# Supplementary Note: Mutations in a Minibinder Against a Bacillota Nucleotidyltransferase Domain Protein

The binder covered a mostly helical surface of the target, rich in aromatic and oily side chains and ending in a short C-terminal loop. The target was a polymerase beta nucleotidyltransferase domain-containing protein from Bacillota, and the binder was a 69-residue minibinder. No design described here was made or tested in a laboratory; structures and binding effects alike are computed predictions.

Target sequence: MLLEKILPVLERYNVHTCYLFGSRATGGAGPDSDVDLAVLFFPYDPTVHNLDLQVEMEAALSRTLHPLKVDLVFLQKEKITFRFEVISSGKVIYCRDHDERTDFEDIVVRDYLDFAPFLNRYYREMLEAIEGGEFFAE

Starting binder sequence: SNNEKLIKVFSQYIILLIKILIALIKQLEKVEKSGKKDEKKIKKIKKMIKPTKKEIKFFERMKKRVENN

Backbone model:
């Protein structure tokens, strides 16, 4: 079981929540597919939860799951569109407290809905440029 | 509700992306039928079609997932 193998690492680093995402979460994975993991820390502190820690944790997870490759993400430092993708299509495989996680997820949904008009504008402007013949002009 | 808002947003994206896909196909046909075929421009347009189709399918899945919850 994936969780049984990685649980000591998650506990060592005080991970609050771990999502499995990517192909292994959506059903397109083969036995050799990468393991895509996203983690939450409560509290999140970017001076502690930095690149050095991410590299250390990814190495520990990769040793545990060898020969599978692990792609570890600190979800709280990612863009809103990626945060939304993970909470929407990923699977929660580890969680210390259901209410703290769902509070985080509620904020992600609200922030995504606030962002949505900007993505709508991006698509509209792209469409107008393509239809107007300017998009590929050289 | 947030679910209703999400469904509306995804529906709007899907509509726009389908229009983008149609516009890409129209531009590709126009360039391919011109008297001087610009292979660089054709390659650029073709490179956008597959990602656009993938993006439509992504939002269709997200919409369905929200609807089923």
């Amino acid at each position: 079981m994936l969780l049984e193998k990685i649980l000591p690492v998650l506990e060592r680093y005080n991970v609050h929540t771990c999502y499995l995402f990517g192909s292994r979460a959506t059903g397109g994975a083969g036995p050799d597919s990468d393991v895509d993991l996203a983690v939450l820390f409560f509290p999140y502190d970017p001076t502690v939860h930095n690149l050095d820690l991410q590299v250390e944790m990814e190495a520990a997870l990769s040793r545990t799951l060898h020969p599978l490759k692990v792609d570890l993400v600190f979800l709280q430092k990612e863009k809103i569109t990626f945060r939304f993708e993970v909470i929407s299509s990923g699977k929660v495989i580890y969680c210390r407290d259901h209410d703290e996680r769902t509070d985080f997820e509620d904020i992600v949904v609200r922030d995504y809905l606030d962002f949505a008009p900007f993505l709508n504008r991006y698509y509209r402007e792209m469409l107008e440029a393509i239809e107007g013949g300017e998009f590929f002009a050289e | 509700s947030n679910n209703e808002k999400l469904i509306k947003v995804f529906s709007q994206y899907i509509i726009l992306l389908i229009k983008i896909l149609i516009a890409l196909i129209k531009q590709l046909e126009k360039v391919e039928k011109s008297g001087k075929k610009d292979e660089k421009k054709i390659k650029k347009i073709k490179k956008m079609i597959k990602p656009t189709k993938k993006e439509i399918k992504f939002f269709e899945r997200m919409k369905k997932r929200v609807e089923n919850n």

In the starting model, two binder helices lay on this surface. The first half of helix 1 met the target's Phe84, Val109, Leu113 and Ala116, and its middle met Tyr123 and Leu127. Its end reached Ile130 and Phe136, where helix 2 began. Helix 2 then ran back past Tyr123 to Glu85 and Ser88. Each mutant below was compared with the current lead, which was at first this starting design.

## 1. Binder positions 2, 9, 19 and 65

The first mutant combined asparagine 2 to arginine, valine 9 to histidine, lysine 19 to proline and arginine 65 to histidine. The predicted effect was strongly negative, and the starting design remained the current lead. There, Asn2 had touched the target's Val109 and Leu113, Val9 Ala116 and Lys19 Leu127, while Arg65 hydrogen-bonded to the backbone of Ser88. The mutant could not be placed reliably on the target. Proline in the middle of helix 1 probably disturbed the helix, though the four mutations were not separated.

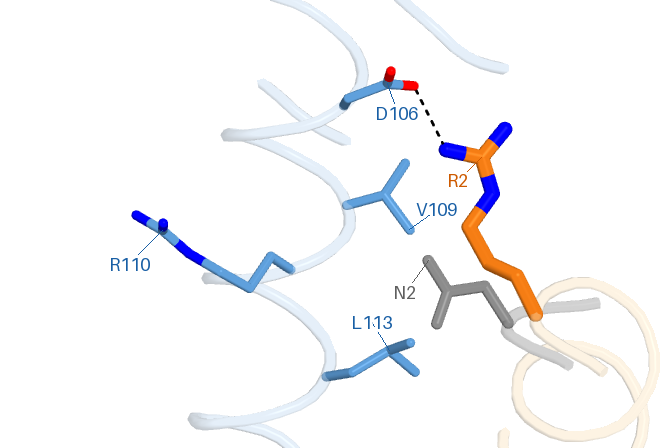
Asparagine 2 to arginine, with the old side chain in gray, the new one in orange and target residues Asp106, Val109, Arg110 and Leu113 in blue. Throughout, dashed lines are the polar contacts of just the one model drawn; a bond that most other predictions lack is treated as absent in the text.

## 2. Binder positions 19, 24 and 55

Next came lysine 19 to leucine, leucine 24 to threonine and glutamate 55 to leucine. A strongly negative effect was predicted, so the lead was unchanged. In that lead, Leu24, near the end of helix 1, lay against the target's Ile130 and Phe136, and Glu55 on helix 2 hydrogen-bonded to Tyr123. No dependable placement emerged for the mutant. Leucine at 55 cannot form a side-chain hydrogen bond, which may have contributed.

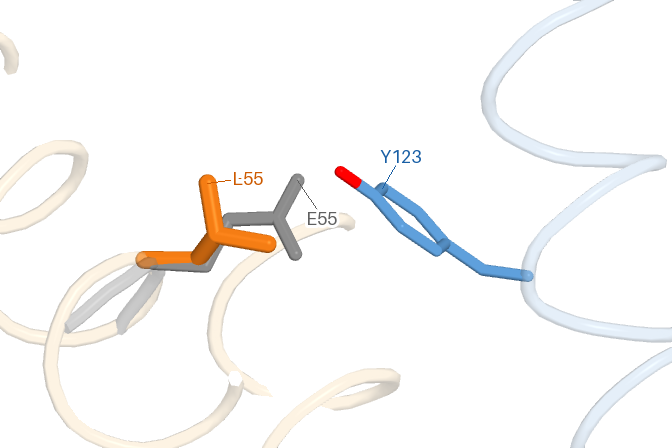
Glutamate 55 to leucine near target Tyr123, with the mutant laid onto the earlier design's pose.

## 3. Binder positions 6, 12 and 58

This mutant carried leucine 6 to glutamine, glutamine 12 to histidine and phenylalanine 58 to valine. It too had a strongly negative predicted effect, and the lead stood. Leu6 had nestled against the target's Phe84, Val109 and Leu113; Gln6 kept only Leu113. His12 gained a hydrogen bond to Asn120, and Val58 exchanged Glu85 for Phe84. A polar side chain at 6 probably suited this oily pocket poorly, and the new hydrogen bond did not make up for the combined losses.

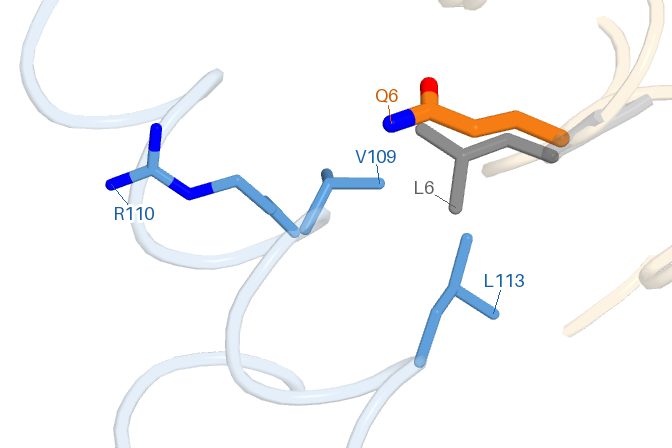
Leucine 6 to glutamine near target Val109, Arg110 and Leu113, with the old binder laid onto the new pose.

## 4. Binder positions 24, 45 and 59

Leucine 24 to asparagine, isoleucine 45 to leucine and phenylalanine 59 to tryptophan were tried together. The prediction was again strongly negative, leaving the lead in place. Asn24 lost the target's Phe136 and only grazed Ile130. Leu45 stayed on Phe136, while Trp59 reached Leu119 and hydrogen-bonded to Tyr123. Polar asparagine was probably a poor replacement at the oily end of helix 1, whatever tryptophan added elsewhere.

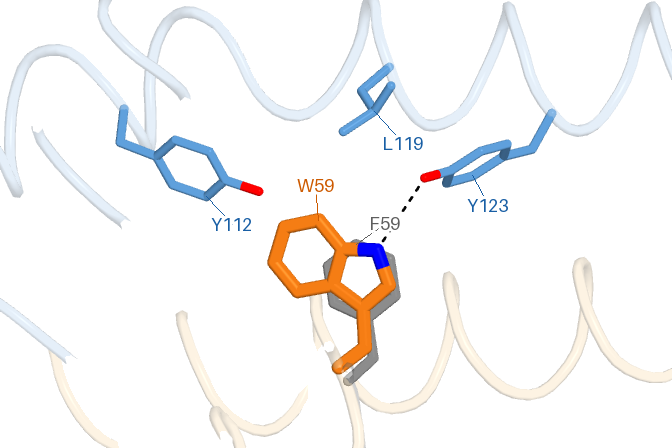
Phenylalanine 59 to tryptophan near target Tyr112, Leu119 and Tyr123.

## 5. Binder positions 13, 30 and 65

The mutations here were tyrosine 13 to phenylalanine, lysine 30 to isoleucine and arginine 65 to valine. The predicted effect was positive, and this mutant became the current lead. Phe13 gave up a hydrogen bond to the backbone of the target's Ala116 but still touched Ala116, Leu119, Asn120 and Tyr123. Val65 lost the hydrogen bond to Ser88, and residue 30 had no steady contact before or after. The aromatic ring at 13 may have mattered more than its hydroxyl, but the gain belongs to the set of three.

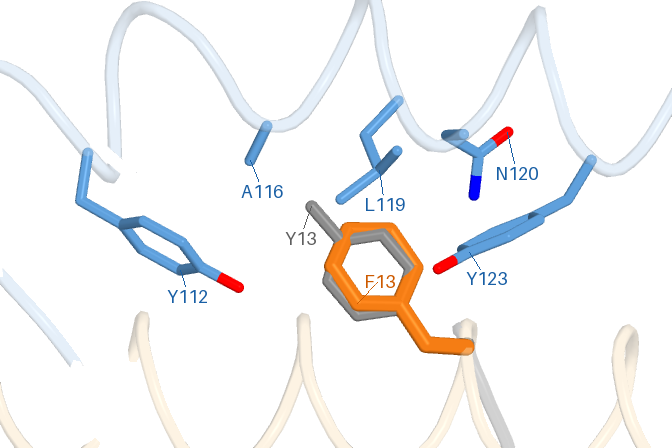
Tyrosine 13 to phenylalanine near target Tyr112, Ala116, Leu119, Asn120 and Tyr123.

## 6. Binder positions 13, 16, 24 and 45

Built on the new lead, this mutant had phenylalanine 13 to methionine, leucine 16 to glutamate, leucine 24 to phenylalanine and isoleucine 45 to valine. A negative effect was predicted, and the lead was kept. Met13 held the same four target residues, and Phe24 added Phe135 to its contacts. Glu16 stayed near Arg124 but lost Tyr123, and Met48 lost Phe136. Swapping an oily side chain for a charged one beside Tyr123 may have been costly, even with Arg124 close by.

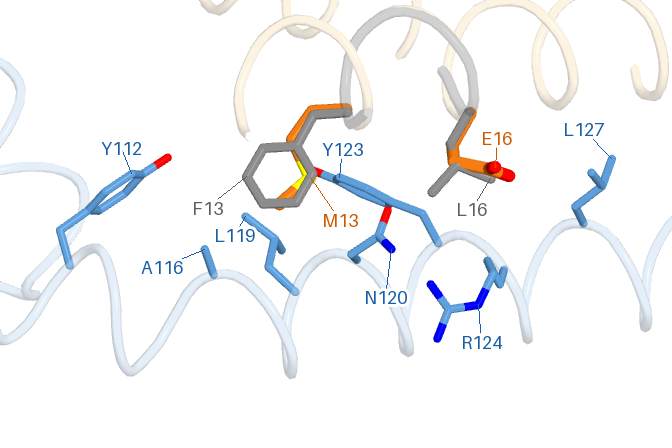
Phenylalanine 13 to methionine and leucine 16 to glutamate near target Tyr112, Ala116, Leu119, Asn120, Tyr123, Arg124 and Leu127.

## 7. Binder positions 17 and 27

Two mutations were paired: leucine 17 to tyrosine and glutamine 27 to leucine. Their predicted effect was negative, and the lead did not change. Tyr17 kept its contact with the target's Tyr123 and added a hydrogen bond. Leu27 gained Phe135 and Phe136 but lost the hydrogen bond that Gln27 had made to the backbone of Ile130. Phe13 also lost Ala116 and Tyr123. Leucine's inability to satisfy that backbone may have outweighed its new oily contacts.

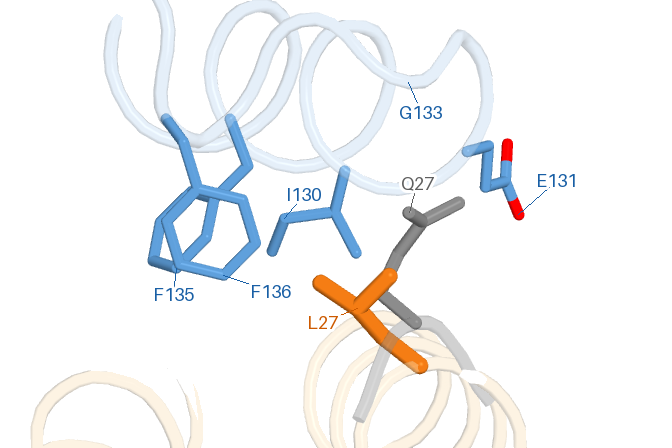
Glutamine 27 to leucine near target Ile130, Glu131, Gly133, Phe135 and Phe136.

## 8. Binder positions 6, 44 and 59

Leucine 6 to isoleucine, lysine 44 to leucine and phenylalanine 59 to tyrosine made up the next mutant. The lead survived, since the predicted effect was negative. Ile6 kept the target's Leu113 but lost Phe84 and Tyr112. Leu44 remained on Phe136, and Tyr59 gained a hydrogen bond to Tyr123. Isoleucine is as oily as leucine, so the difference at 6 was probably one of shape.

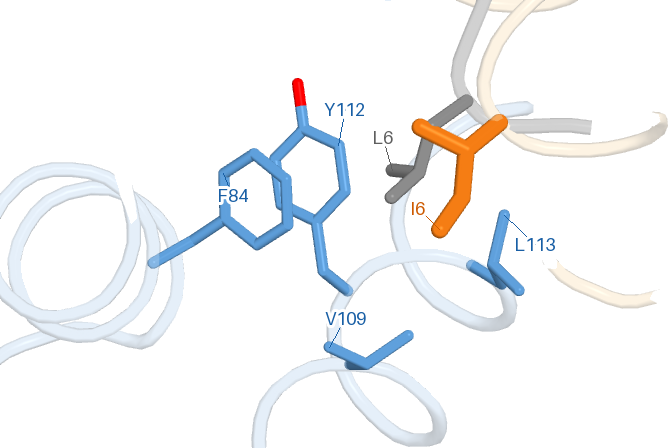
Leucine 6 to isoleucine near target Phe84, Val109, Tyr112 and Leu113.

## 9. Binder positions 9, 16, 17 and 27

Valine 9 to alanine, leucine 16 to tyrosine, leucine 17 to glutamate and glutamine 27 to lysine were combined. This was another negative prediction, with no change of lead. Tyr16 gained the target's Asn120 and Leu127, and Glu17 hydrogen-bonded to Tyr123. Against that, Ala9 hardly reached Ala116, and Lys27 exchanged the hydrogen bond at Ile130 for contact with Phe136. The smaller side chain at 9 probably left that spot less well filled.

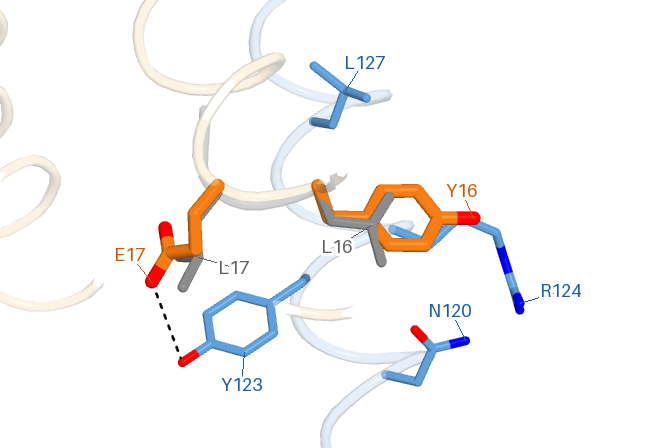
Leucine 16 to tyrosine and leucine 17 to glutamate near target Asn120, Tyr123, Arg124 and Leu127.

## 10. Binder positions 10, 19, 58 and 62

This mutant joined phenylalanine 10 to leucine, lysine 19 to arginine, phenylalanine 58 to threonine and methionine 62 to leucine. The predicted effect was positive, and it replaced the current lead. Leu10 and Thr58 made lighter contact than the phenylalanines before them, and Arg19 stayed on the target's Leu127. Leu62 moved from Ser89 to Phe84 and Glu85. Phe13 also gained Tyr112, and Arg61 gained Thr26. An oily contact between Leu62 and Phe84 may have helped, but no single mutation was isolated.

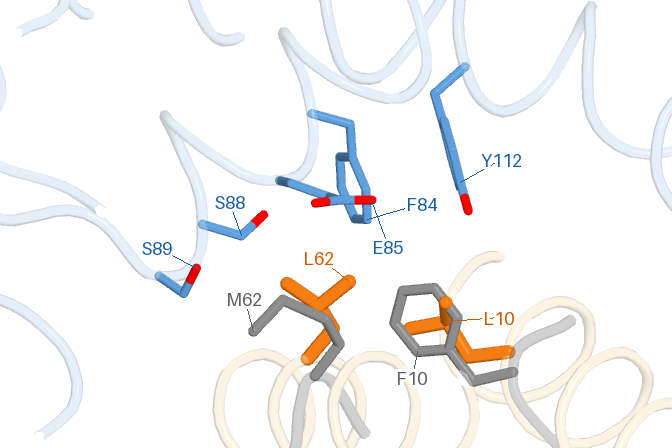
Methionine 62 to leucine and phenylalanine 10 to leucine near target Phe84, Glu85, Ser88, Ser89 and Tyr112.

## 11. Binder positions 13, 17, 23 and 44

Phenylalanine 13 to glutamine, leucine 17 to isoleucine, alanine 23 to tyrosine and lysine 44 to arginine followed. The lead was retained after a strongly negative prediction. Phe13 had touched the target's Tyr112, Ala116, Leu119, Asn120 and Tyr123, and Ala23 had rested on Ile130. The mutant had no trustworthy placement. Polar glutamine was probably a poor stand-in for an aromatic ring at 13.

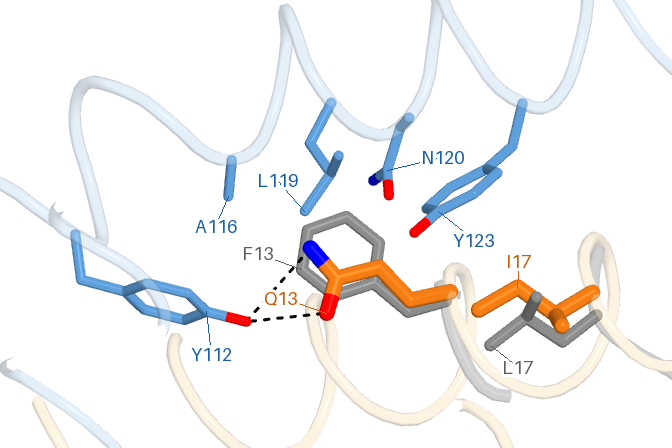
Phenylalanine 13 to glutamine and leucine 17 to isoleucine near target Tyr112, Ala116, Leu119, Asn120 and Tyr123.

## 12. Binder positions 5, 45 and 55

Here lysine 5 became phenylalanine, with isoleucine 45 to methionine and glutamate 55 to phenylalanine. The predicted effect was strongly negative, and the lead held. Lys5 had touched the target's Leu113, Ile45 Phe136, and Glu55 had hydrogen-bonded to Tyr123. The modelling gave no settled pose. Like leucine before it, phenylalanine at 55 could not supply that hydrogen bond, a possible part of the loss.

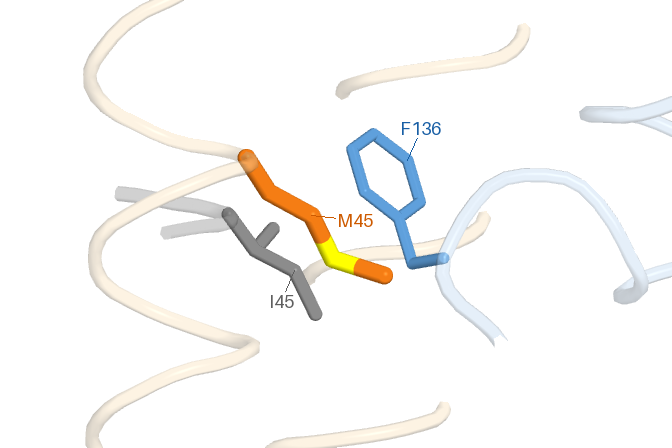
Isoleucine 45 to methionine near target Phe136.

## 13. Binder positions 6, 45 and 58

Leucine 6 to glutamate, isoleucine 45 to tryptophan and threonine 58 to lysine formed the next set. Prediction put the effect as strongly negative, so the lead stayed. Glu6 lost the target's Phe84 and Tyr112, Trp45 left Phe136 for Gly133, and Lys58 moved onto Phe84. Asn2 and Lys5 also lost their contacts. A negative charge at 6 was probably unwelcome among oily neighbors.

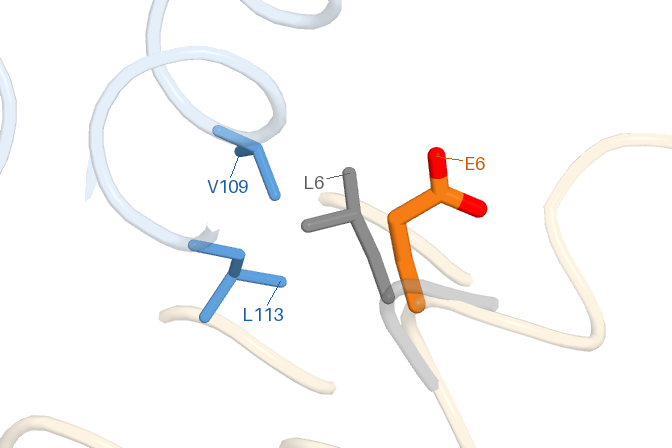
Leucine 6 to glutamate near target Val109 and Leu113, with the old binder laid onto the new pose.

## 14. Binder positions 5, 6 and 24

The mutations were lysine 5 to arginine, leucine 6 to phenylalanine and leucine 24 to isoleucine. Once more the predicted effect was strongly negative, without a new lead. Arg5 kept the target's Leu113, and Phe6 kept all its partners but Tyr112. Ile24 only skimmed Ile130 and Phe136, and Asn2 lost Val109 and Leu113. The bulkier ring at 6 may have crowded its surroundings, but these contacts only partly explain so large a drop.

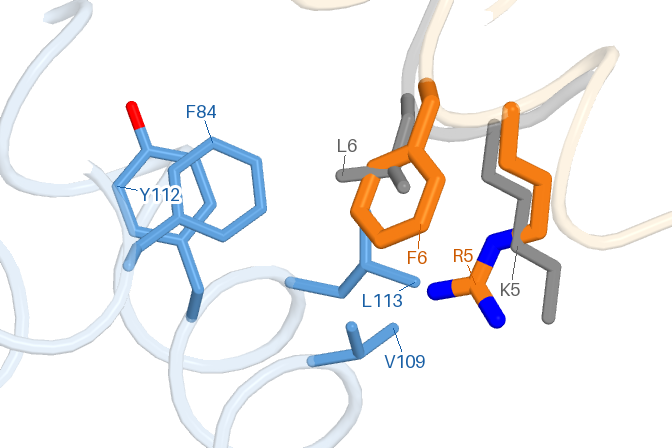
Leucine 6 to phenylalanine and lysine 5 to arginine near target Phe84, Val109, Tyr112 and Leu113.

## 15. Binder positions 16, 55 and 59

Leucine 16 to tyrosine was tested with glutamate 55 to glutamine and phenylalanine 59 to histidine. The predicted effect was neutral, and the lead was not replaced. Tyr16 touched the target's Asn120, Tyr123, Arg124 and Leu127, where Leu16 had touched only Tyr123. Gln55 lost its hydrogen bond to Tyr123, and His59 had only slight contact there. The larger aromatic side chain at 16 may have offset the weakened helix 2 contacts.

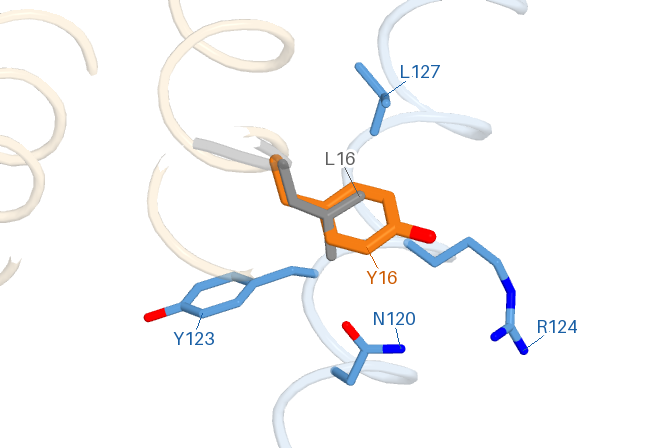
Leucine 16 to tyrosine near target Asn120, Tyr123, Arg124 and Leu127.

## 16. Binder positions 13, 41 and 61

Phenylalanine 13 to isoleucine, lysine 41 to tryptophan and arginine 61 to leucine came together. A strongly negative effect was predicted, and the lead persisted. Ile13 kept the target's Leu119 and Tyr123 but lost Tyr112, Ala116 and Asn120. Trp41 gained Phe135, yet Leu24, Lys44 and Ile45 all lost Phe136. Isoleucine, smaller and not aromatic, probably filled the site at 13 less well.

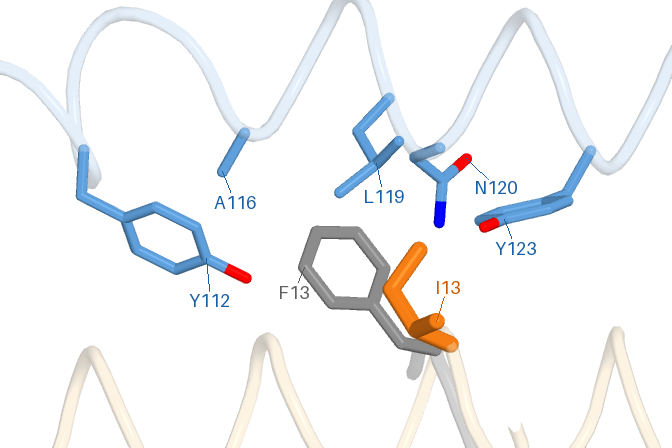
Phenylalanine 13 to isoleucine near target Tyr112, Ala116, Leu119, Asn120 and Tyr123.

## 17. Binder positions 5 and 17

The pair was lysine 5 to arginine and leucine 17 to asparagine. Its predicted effect was positive, making it the current lead. Arg5 kept both the positive charge and the contact with the target's Leu113, Asn17 still touched Tyr123, and Leu10 gained Phe84. These modest changes do not clearly explain the gain. Arg5 had also appeared in the strongly negative mutant with Phe6 and Ile24, so its effect probably depended on its companions.

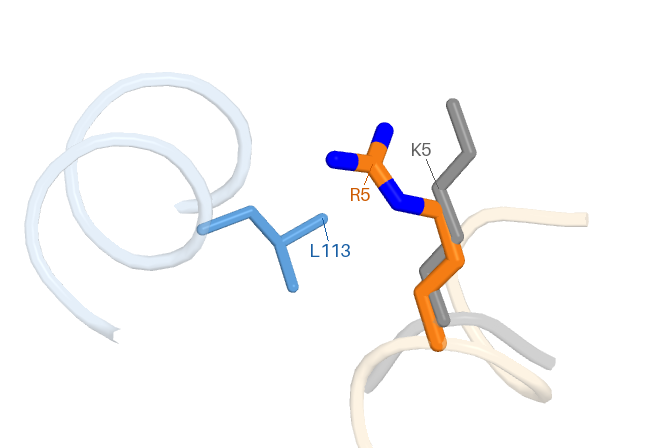
Lysine 5 to arginine near target Leu113.

## The final design

This last lead was the best design overall, with a large predicted improvement over the start and a confidently modelled interface.

Final binder sequence: SNNERLIKVLSQFIILNIRILIALIKQLEIVEKSGKKDEKKIKKIKKMIKPTKKEIKTFERLKKVVENN

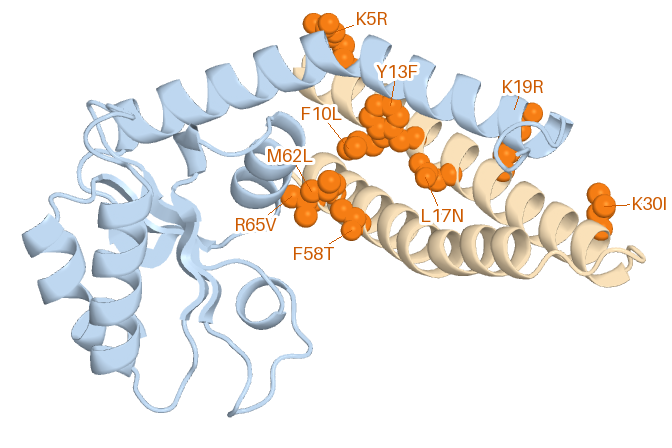
The whole final complex, with the target in pale blue, the binder in pale orange and the side chains that differ from the start as orange spheres.

## What this target wants from a binder

The predictions favor an oily first helix with a few well-placed polar groups. Position 6 favors leucine against the target's Phe84, Val109, Tyr112 and Leu113; glutamine, glutamate, isoleucine and phenylalanine all appeared in losing sets. Position 13 favors phenylalanine among Tyr112, Ala116, Leu119, Asn120 and Tyr123, over methionine, glutamine or isoleucine. Position 24 favors leucine against Ile130 and Phe136, and position 45 favors isoleucine on Phe136, since every replacement tried at either came with a loss.

Polar groups matter at two places. Gln27 suits the exposed backbone at Ile130, and both of its replacements fell in losing sets. Glu55 suits Tyr123: oily replacements accompanied large losses, while glutamine appeared in a neutral set. Arginine is acceptable at 5 and 19, and asparagine at 17, in the right company.

The predictions advise against proline within helix 1, charge or polarity at position 6, and trading Gln27's hydrogen bond for more oily contact. Because mutations were always grouped, these remain preferences rather than proven single-residue effects.